The surface that this nanobody covered on an archaeal 16S rRNA aminocarboxypropyltransferase combined the exposed edge of a short strand, neighbouring loops and several partly hydrophobic helix faces. All structures and binding effects described here were computed, and none was measured.

Target sequence: MLPKKYSGIPRKLPPLLAGNPVNYSKINKLTTVEALASAAFILGNKELCSDLLAKFNWGHTFLELNENLLNDYQSAQSEDDVNSIITEYGYKKE

Starting nanobody: EVQLVESGGGLVQPGGSLRLSCAASGFTFSEYDHSWVRQAPGKGLEWIGEIFIDGGTLYNPSLKSLVTISRDNSKNTLYLQMNSLRAEDTATYYCTALEHGYRIGGFNVLYWGQGTTVTVSS

Predicted structure:
Amino acid sequence: MLPKKYSGIPRKLPPLLAGNPVNYSKINKLTTVEALASAAFILGNKELCSDLLAKFNWGHTFLELNENLLNDYQSAQSEDDVNSIITEYGYKKE
Amino acid sequence: EVQLVESGGGLVQPGGSLRLSCAASGFTFSEYDHSWVRQAPGKGLEWIGEIFIDGGTLYNPSLKSLVTISRDNSKNTLYLQMNSLRAEDTATYYCTALEHGYRIGGFNVLYWGQGTTVTVSS
């Protein structure tokens, strides 16, 4: 959740595919609104995720492209779990 | 240390125009995607638009006729031009920088500014 007084604190997000029309289907090319929505989803707040994306016809595309990734990231219990997911999908760094 | 500092907010009359600035430091400004996000009192966050590394832009469709995002890489500054302002544009406006993490483990990092407040009122 992003409270109004939470400025200046960086947010770290695992690899996800862009749904926006500029970078469609490219790994790690999210817009800020996609980044915010994905953070909300991973933290278990699907309502906020939907609210952020509802204005965009590509918002559902983002969720469809990342359905398995987002569900797996949400279920992860550690950074090691997240890194295993990244490796399994073939999105490891380098 | 990454820092983003918004400025240019204040009181403006309906129908007016205003340009917000976001001064960036602690990173290579031209290598990040940047955005503006706003939050009206008692409302949720609303994304305004993005300016990508190559200079391309993408806007919230409900706002795109009213706003323009630009940048000056030589000054490490992001701008938001707002025109035809309405009372509903009263909000705190934040700039962001999004680091796409190909060099640092494949993770993305989103940085926020502190915000600048715009009040649209007669």

Numbering is sequential along each chain and follows no antibody scheme. At the start, the binder's CDR3 loop paired its backbone with target Arg11 and Leu13, while binder Ser35, Glu50 and Thr96 hydrogen-bonded to target Thr32. Each design was made from the best one so far, called the parent, and its edits were carried forward only where stated.

Design 1 combined p.Ser35Ile in CDR1 with p.Thr96Pro in CDR3, replacing two hydroxyl partners of target Thr32. It was predicted to underperform the parent by a wide margin. No reliable pose emerged, so lost hydrogen bonds, crowding and backbone strain from proline all remained possible causes.

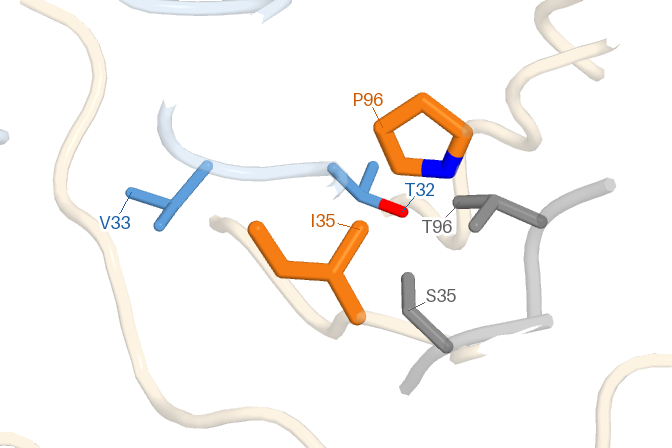
The p.Ser35Ile and p.Thr96Pro edits near target Thr32 and Val33, with old side chains gray, new ones orange and target residues blue. Each close-up shows one of several predicted models, with close polar atoms joined by dashes; the text counts only contacts that most of the models share.

Design 2 made p.Leu58Glu in CDR2 and p.Leu110Ile in CDR3, whose leucines had touched target Pro21 and target Thr32 and Leu36, respectively. The modelled interface became neither clearly stronger nor weaker. Glu58 found no lasting partner, but Ile110 kept the backbone bond to target Arg11 and met Leu13, Ala35 and Leu36, apparently an adequate hydrophobic substitute.

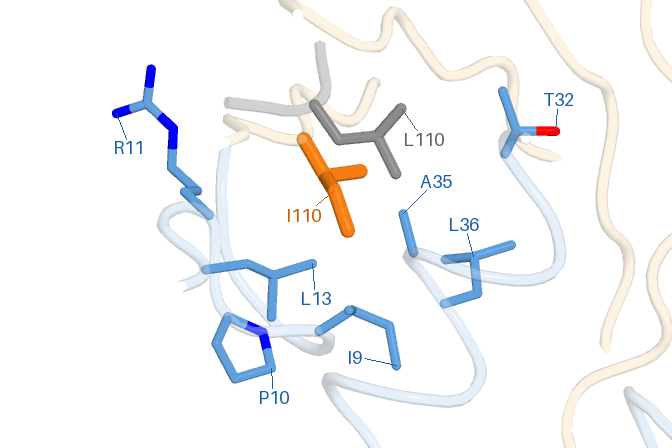
The p.Leu110Ile edit among target Arg11, Leu13, Thr32, Ala35 and Leu36.

In design 3, p.Leu58Lys and p.Thr96Asn altered the contacts with target Pro21 and Thr32. Together they seemed not to matter for predicted binding. Lys58 grazed target Phe56 and Asn96 disengaged, but binder Trp47 and Leu98 made new contacts with target Thr32, perhaps compensating.

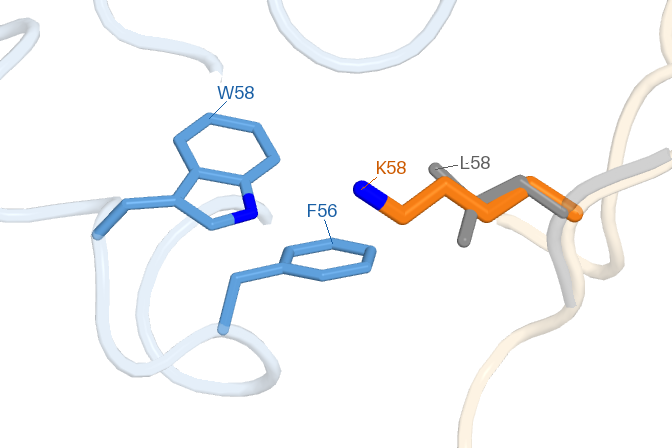
The p.Leu58Lys edit near target Phe56 and Trp58, with the parent overlaid on the new pose.

Design 4 paired p.Ser35Arg, at target Thr32, with p.Leu58Asp, at target Pro21. The change seemed to hurt predicted binding badly. The binder could not be placed with confidence; plausibly, a long charged arginine did not fit where serine had sat.

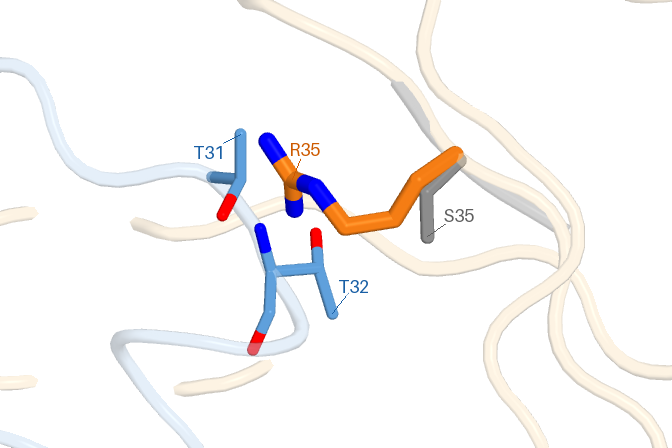
The p.Ser35Arg edit near target Thr31 and Thr32, overlaid on the parent's pose.

Design 5 introduced p.Phe107Trp and p.Asn108Leu in CDR3. Phe107 had lain against target Lys12, Leu13, Pro14, Val82 and Ile86, while Asn108 bonded to target Asn28 and the Leu13 backbone. Computed engagement improved, and this became the parent. The larger indole added packing on target Glu79 and a hydrogen bond to Asn83. Leu108 kept the backbone bond and packed against target Leu13, Asn28 and Leu30. Either edit could have supplied the gain.

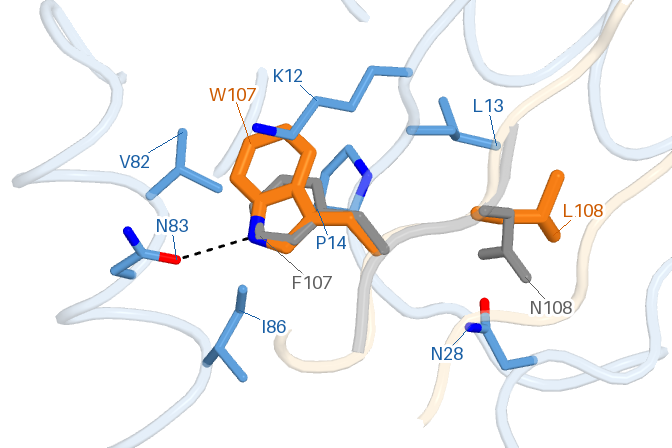
The p.Phe107Trp and p.Asn108Leu edits among target Leu13, Asn28, Val82 and Asn83.

Design 6 carried p.Gly56Thr at a non-contacting CDR2 position, p.Leu58Asn beside target Pro21 and Val22, and p.Trp107Phe in the aromatic site. This variant was predicted to bind much like the parent. Thr56 stayed free, Asn58 brushed target Phe56, and Phe107 lost target Glu79 and Asn83, suggesting that those extra contacts were dispensable.

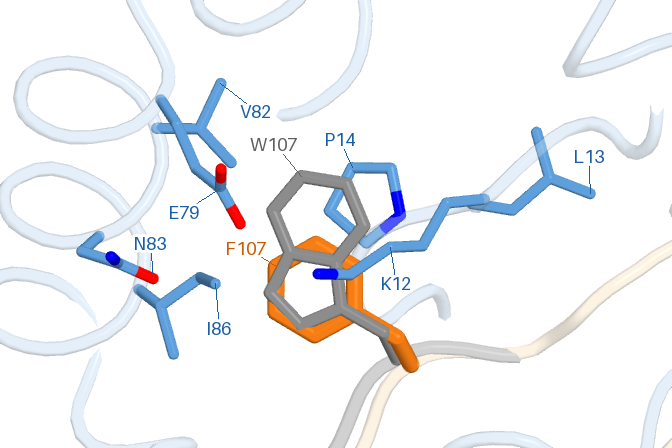
The p.Trp107Phe edit beside target Glu79, Val82, Asn83 and Ile86.

Design 7 joined p.Trp107Phe to p.Leu108Pro, where leucine had touched target Leu13, Asn28 and Leu30. It fell far short of the parent in predicted binding. Phe107 lost target Glu79, Val82 and Asn83, while Pro108 kept a backbone bond but lost target Leu30. Since phenylalanine had been tolerated, proline was the likelier culprit, its rigid ring being ill suited to strand pairing.

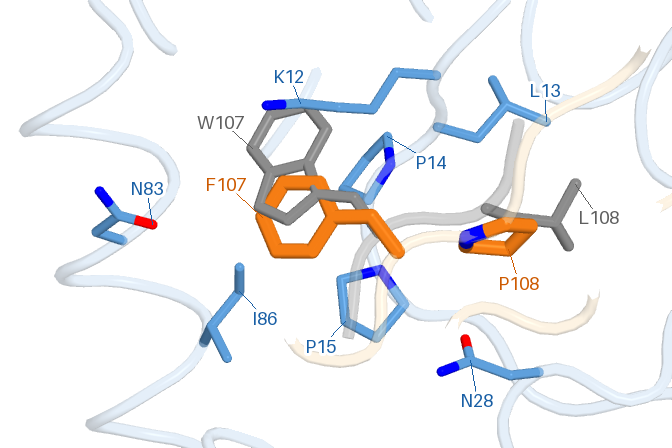
The p.Trp107Phe and p.Leu108Pro edits near target Leu13, Pro14, Pro15 and Asn28.

Design 8 combined p.Trp107Phe with p.His100Gly, removing a CDR3 side chain that rested on target Lys29. The computed interface stayed about as strong. Gly100 made no lasting contact and Phe107 kept the core packing, so the histidine appeared to contribute little.

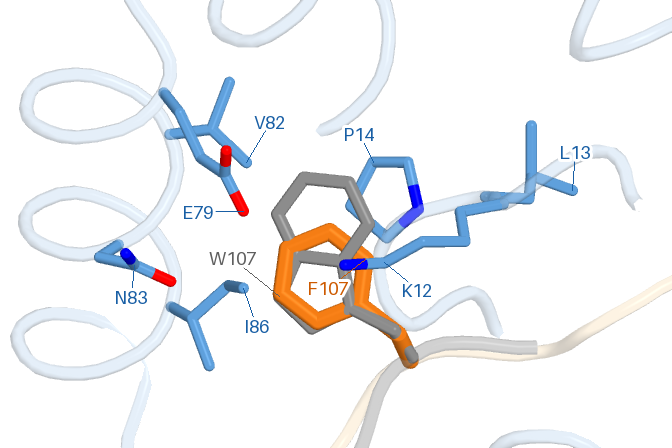
The p.Trp107Phe edit against target Lys12, Leu13, Pro14 and Ile86.

In design 9, p.Ser35Gln replaced a partner of target Thr32, and p.Leu98Gln a CDR3 contact with target Thr31. The pair seemed very damaging to predicted binding. No trustworthy pose was available to explain why, although a larger residue at binder position 35 had again accompanied a steep loss.

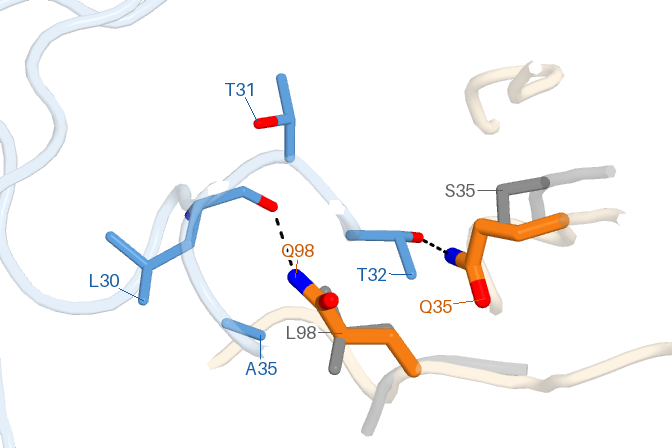
The p.Leu98Gln and p.Ser35Gln edits near target Leu30, Thr31, Thr32 and Ala35.

Design 10 made p.Gly101Asp and p.Gly106Gln in CDR3, where the first glycine grazed target Asn28 and the second bonded to it through the backbone. The change seemed to do little to modelled binding. Asp101 had no steady partner, and Gln106 kept the bond, presumably because it required no particular side chain.

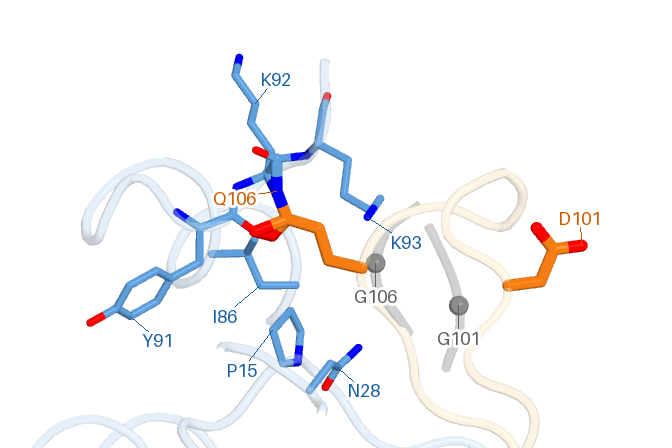
The p.Gly106Gln and p.Gly101Asp edits near target Asn28, Tyr91 and Lys92.

Design 11 combined p.Phe52Leu, at a CDR2 ring lying on target Val22 and Thr31, with p.Arg103Tyr, at a free CDR3 position, and p.Trp107Phe. Predicted engagement was reduced. Neither Leu52 nor Tyr103 held the target, and Phe107 again lost target Glu79 and Asn83. Lost packing at binder position 52 may have contributed, but no edit was isolated.

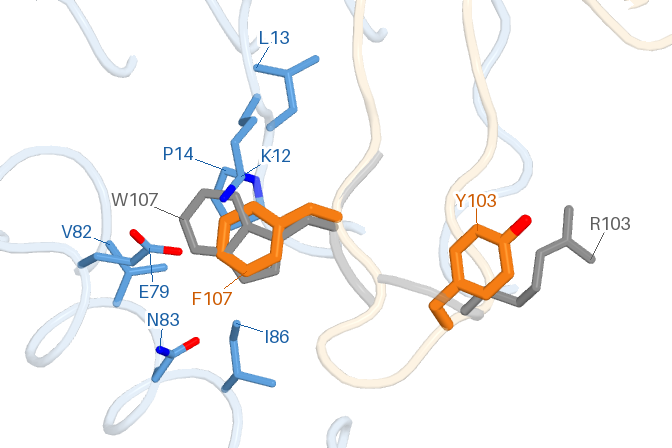
The p.Trp107Phe and p.Arg103Tyr edits, with target Pro14, Glu79 and Asn83.

Design 12 carried p.Asp33Ser, at a CDR1 residue just reaching target Leu30, and p.Arg103Thr, where arginine had no steady contact. This variant was a stronger predicted binder and became the parent. Neither new side chain gained contacts, but binder Leu98 moved onto target Leu30 and Ala35, and binder His100 bonded to target Asn28. The benefit may therefore have been indirect.

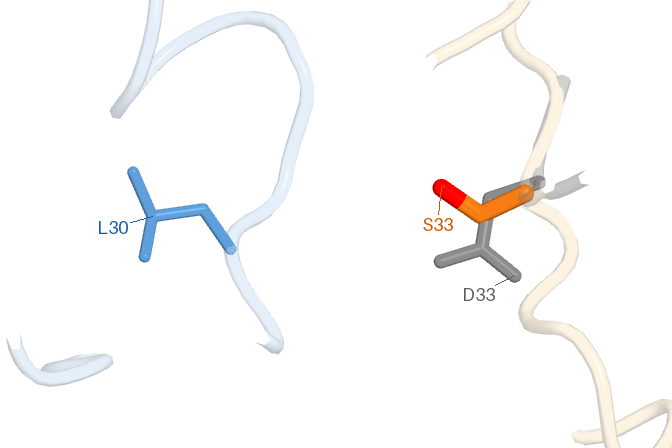
The p.Asp33Ser edit beside target Leu30.

Design 13 made p.Phe52His, at target Val22 and Thr31, and p.Gly106Ala, at target Asn28. It underperformed the parent in computed binding. The pose shifted and His52 disengaged while Ala106 kept its backbone bond, pointing tentatively to the histidine.

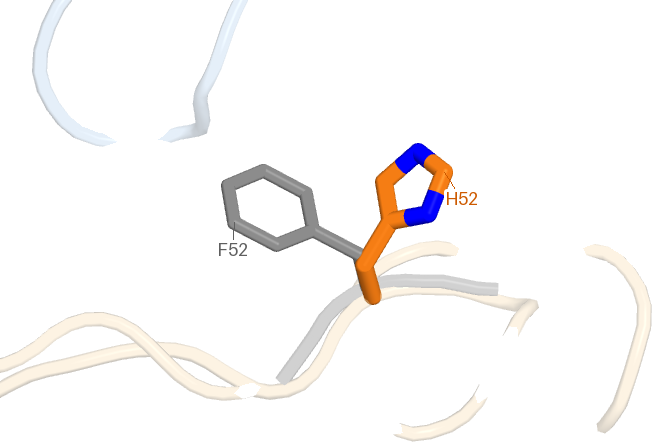
The p.Phe52His edit, with the parent overlaid on the new pose and no target residue close enough to draw.

Design 14 introduced p.Leu58Phe, p.Thr96Glu and p.Leu108Ile. Leu58 had touched target Asn20, Pro21, Val22 and Trp58, Thr96 had bonded to target Thr32, and Leu108 had lain along target Leu13. The modelled interface weakened. Phe58 settled against target Thr31, Phe56 and Trp58, Glu96 lost the hydrogen bond, and Ile108 lost packing on target Leu13. An unpaired charge at the interface was one plausible cost.

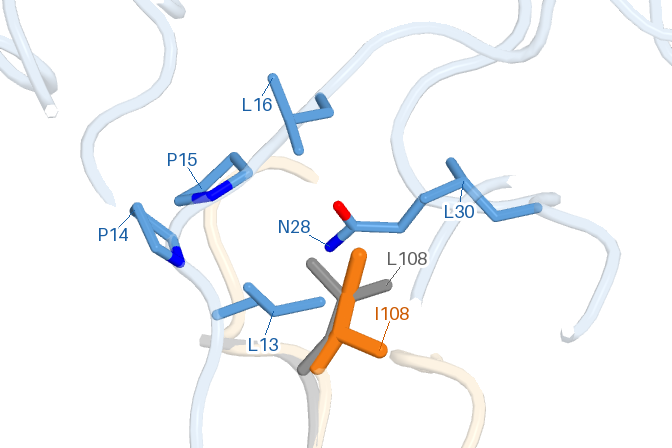
The p.Leu108Ile edit among target Leu13, Asn28 and Leu30.

In design 15, p.Phe52Leu and p.Thr96Ser shrank side chains that together covered target Val22, Thr31 and Thr32. The pair seemed to harm predicted binding severely. Both replacements only skimmed their former partners, suggesting that loosening two adjacent contacts at once was costly.

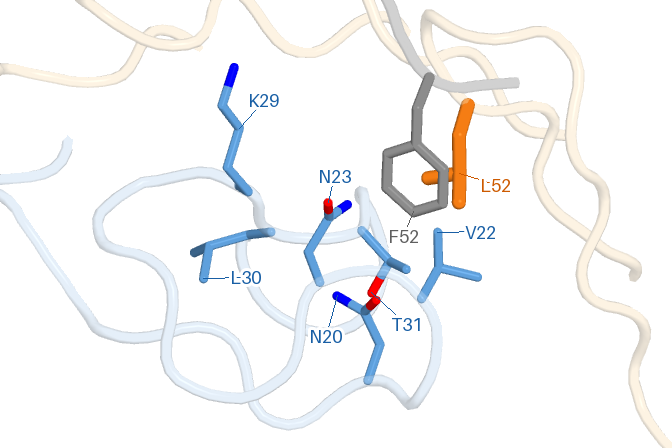
The p.Phe52Leu edit near target Val22 and Thr31.

Design 16 combined p.Ser33Ala near target Leu30, p.Tyr102Gly at a CDR3 contact with target Lys93, and p.Leu108Asn beside target Leu13. The change seemed to leave predicted binding about level. Ala33 made no steady contact, Gly102 bonded through its backbone to target Asn28, and Asn108 bonded to target Leu13, Pro14 and Asn28. New polar contacts may have balanced lost packing.

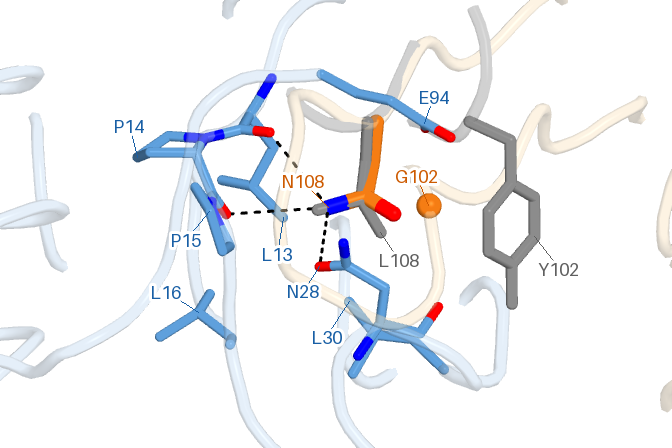
The p.Leu108Asn and p.Tyr102Gly edits near target Leu13, Pro14 and Asn28.

Design 17 made p.Tyr102Gly and p.Leu108Asn alongside p.Phe52Arg, replacing the ring on target Val22 and Thr31. This variant was predicted to bind more strongly and became the parent. The pose shifted, bringing framework Val37 and Leu45 onto target Leu36 and Tyr6, while Gly102 and Asn108 again bonded to target Asn28. Comparison with design 16 suggested a role for Arg52, although position 33 also differed. The arginine had no steady contact to explain the gain.

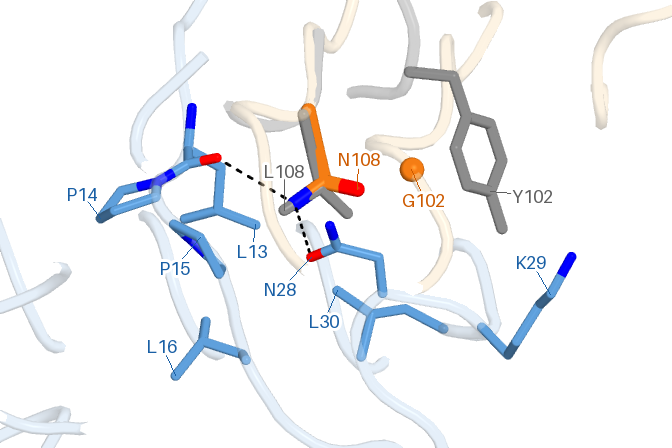
The p.Leu108Asn and p.Tyr102Gly edits near target Leu13, Asn28, Lys29 and Leu30.

Design 18 carried p.Leu58Asn, p.Ile104Pro and p.Asn108Ser. Leu58 had touched target Thr31 and Phe56, Ile104 in CDR3 had paired backbones with target Lys92, and Asn108 had bonded to target Leu13 and Asn28. Computed engagement declined. Asn58 grazed target Thr31, Ser108 kept only its backbone bond, and Pro104 moved to target Ile27 and Tyr91. Proline lacks an amide hydrogen and restricts the backbone, which may explain why the loop lost bonds to target Lys92 and Asn28.

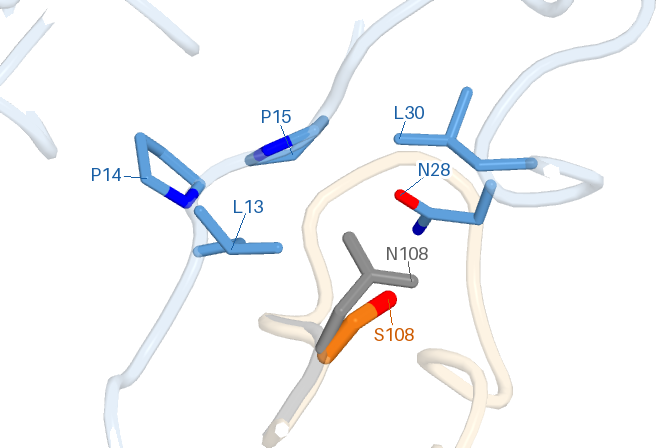
The p.Asn108Ser edit near target Leu13, Pro14 and Asn28.

Design 19 paired p.Leu58Gly with p.Asn108Ser, trimming the side chains at target Thr31 and Phe56 and at target Leu13 and Asn28. It roughly matched the parent in predicted binding. Gly58 lost contact and Ser108 again kept only its backbone bond, which made Pro104 the likeliest cause of the preceding loss.

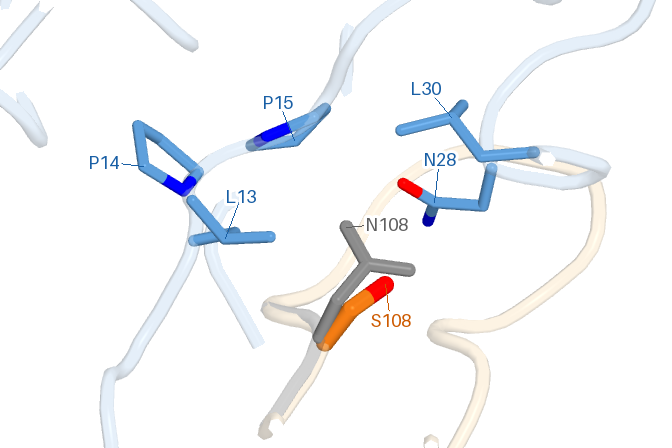
The p.Asn108Ser edit beside target Leu13, Asn28 and Leu30.

Design 17 was the best overall, with a confidently modelled interface and far better predicted binding than the start. It retained p.Asp33Ser, p.Phe52Arg, p.Tyr102Gly, p.Arg103Thr and p.Phe107Trp, while position 108 had returned to asparagine.

Final sequence: EVQLVESGGGLVQPGGSLRLSCAASGFTFSEYSHSWVRQAPGKGLEWIGEIRIDGGTLYNPSLKSLVTISRDNSKNTLYLQMNSLRAEDTATYYCTALEHGGTIGGWNVLYWGQGTTVTVSS

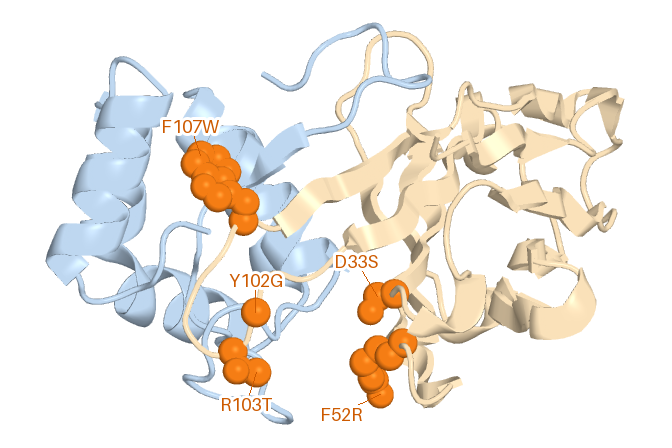
The whole final complex, with the target pale blue, the binder pale orange and side chains differing from the start as orange spheres.

The predictions favored a CDR3 whose backbone paired with target Leu13 and Arg11 through positions 108 and 110, and whose glycine-rich stretch reached target Asn28 and Lys92. They supported an aromatic residue at binder position 107, between the target's strand and helix, with tryptophan reaching further but phenylalanine often sufficing. Around target Thr32, the preferred binder kept a small Ser35 alongside Trp47, Glu50 and Leu98, with hydrophobic framework residues covering target Tyr6, Leu36 and Phe56.

Binder position 58 was permissive, 108 accepted leucine, asparagine or serine, and 96 accepted threonine or asparagine. Ser33 and Thr103 were favored as a pair, as was Arg52 in company with Gly102 and Asn108. Although the evidence came from combined edits, the predictions argued against larger residues at 35, leucine or histidine at 52, glutamate or serine at 96, and proline at 96, 104 or 108.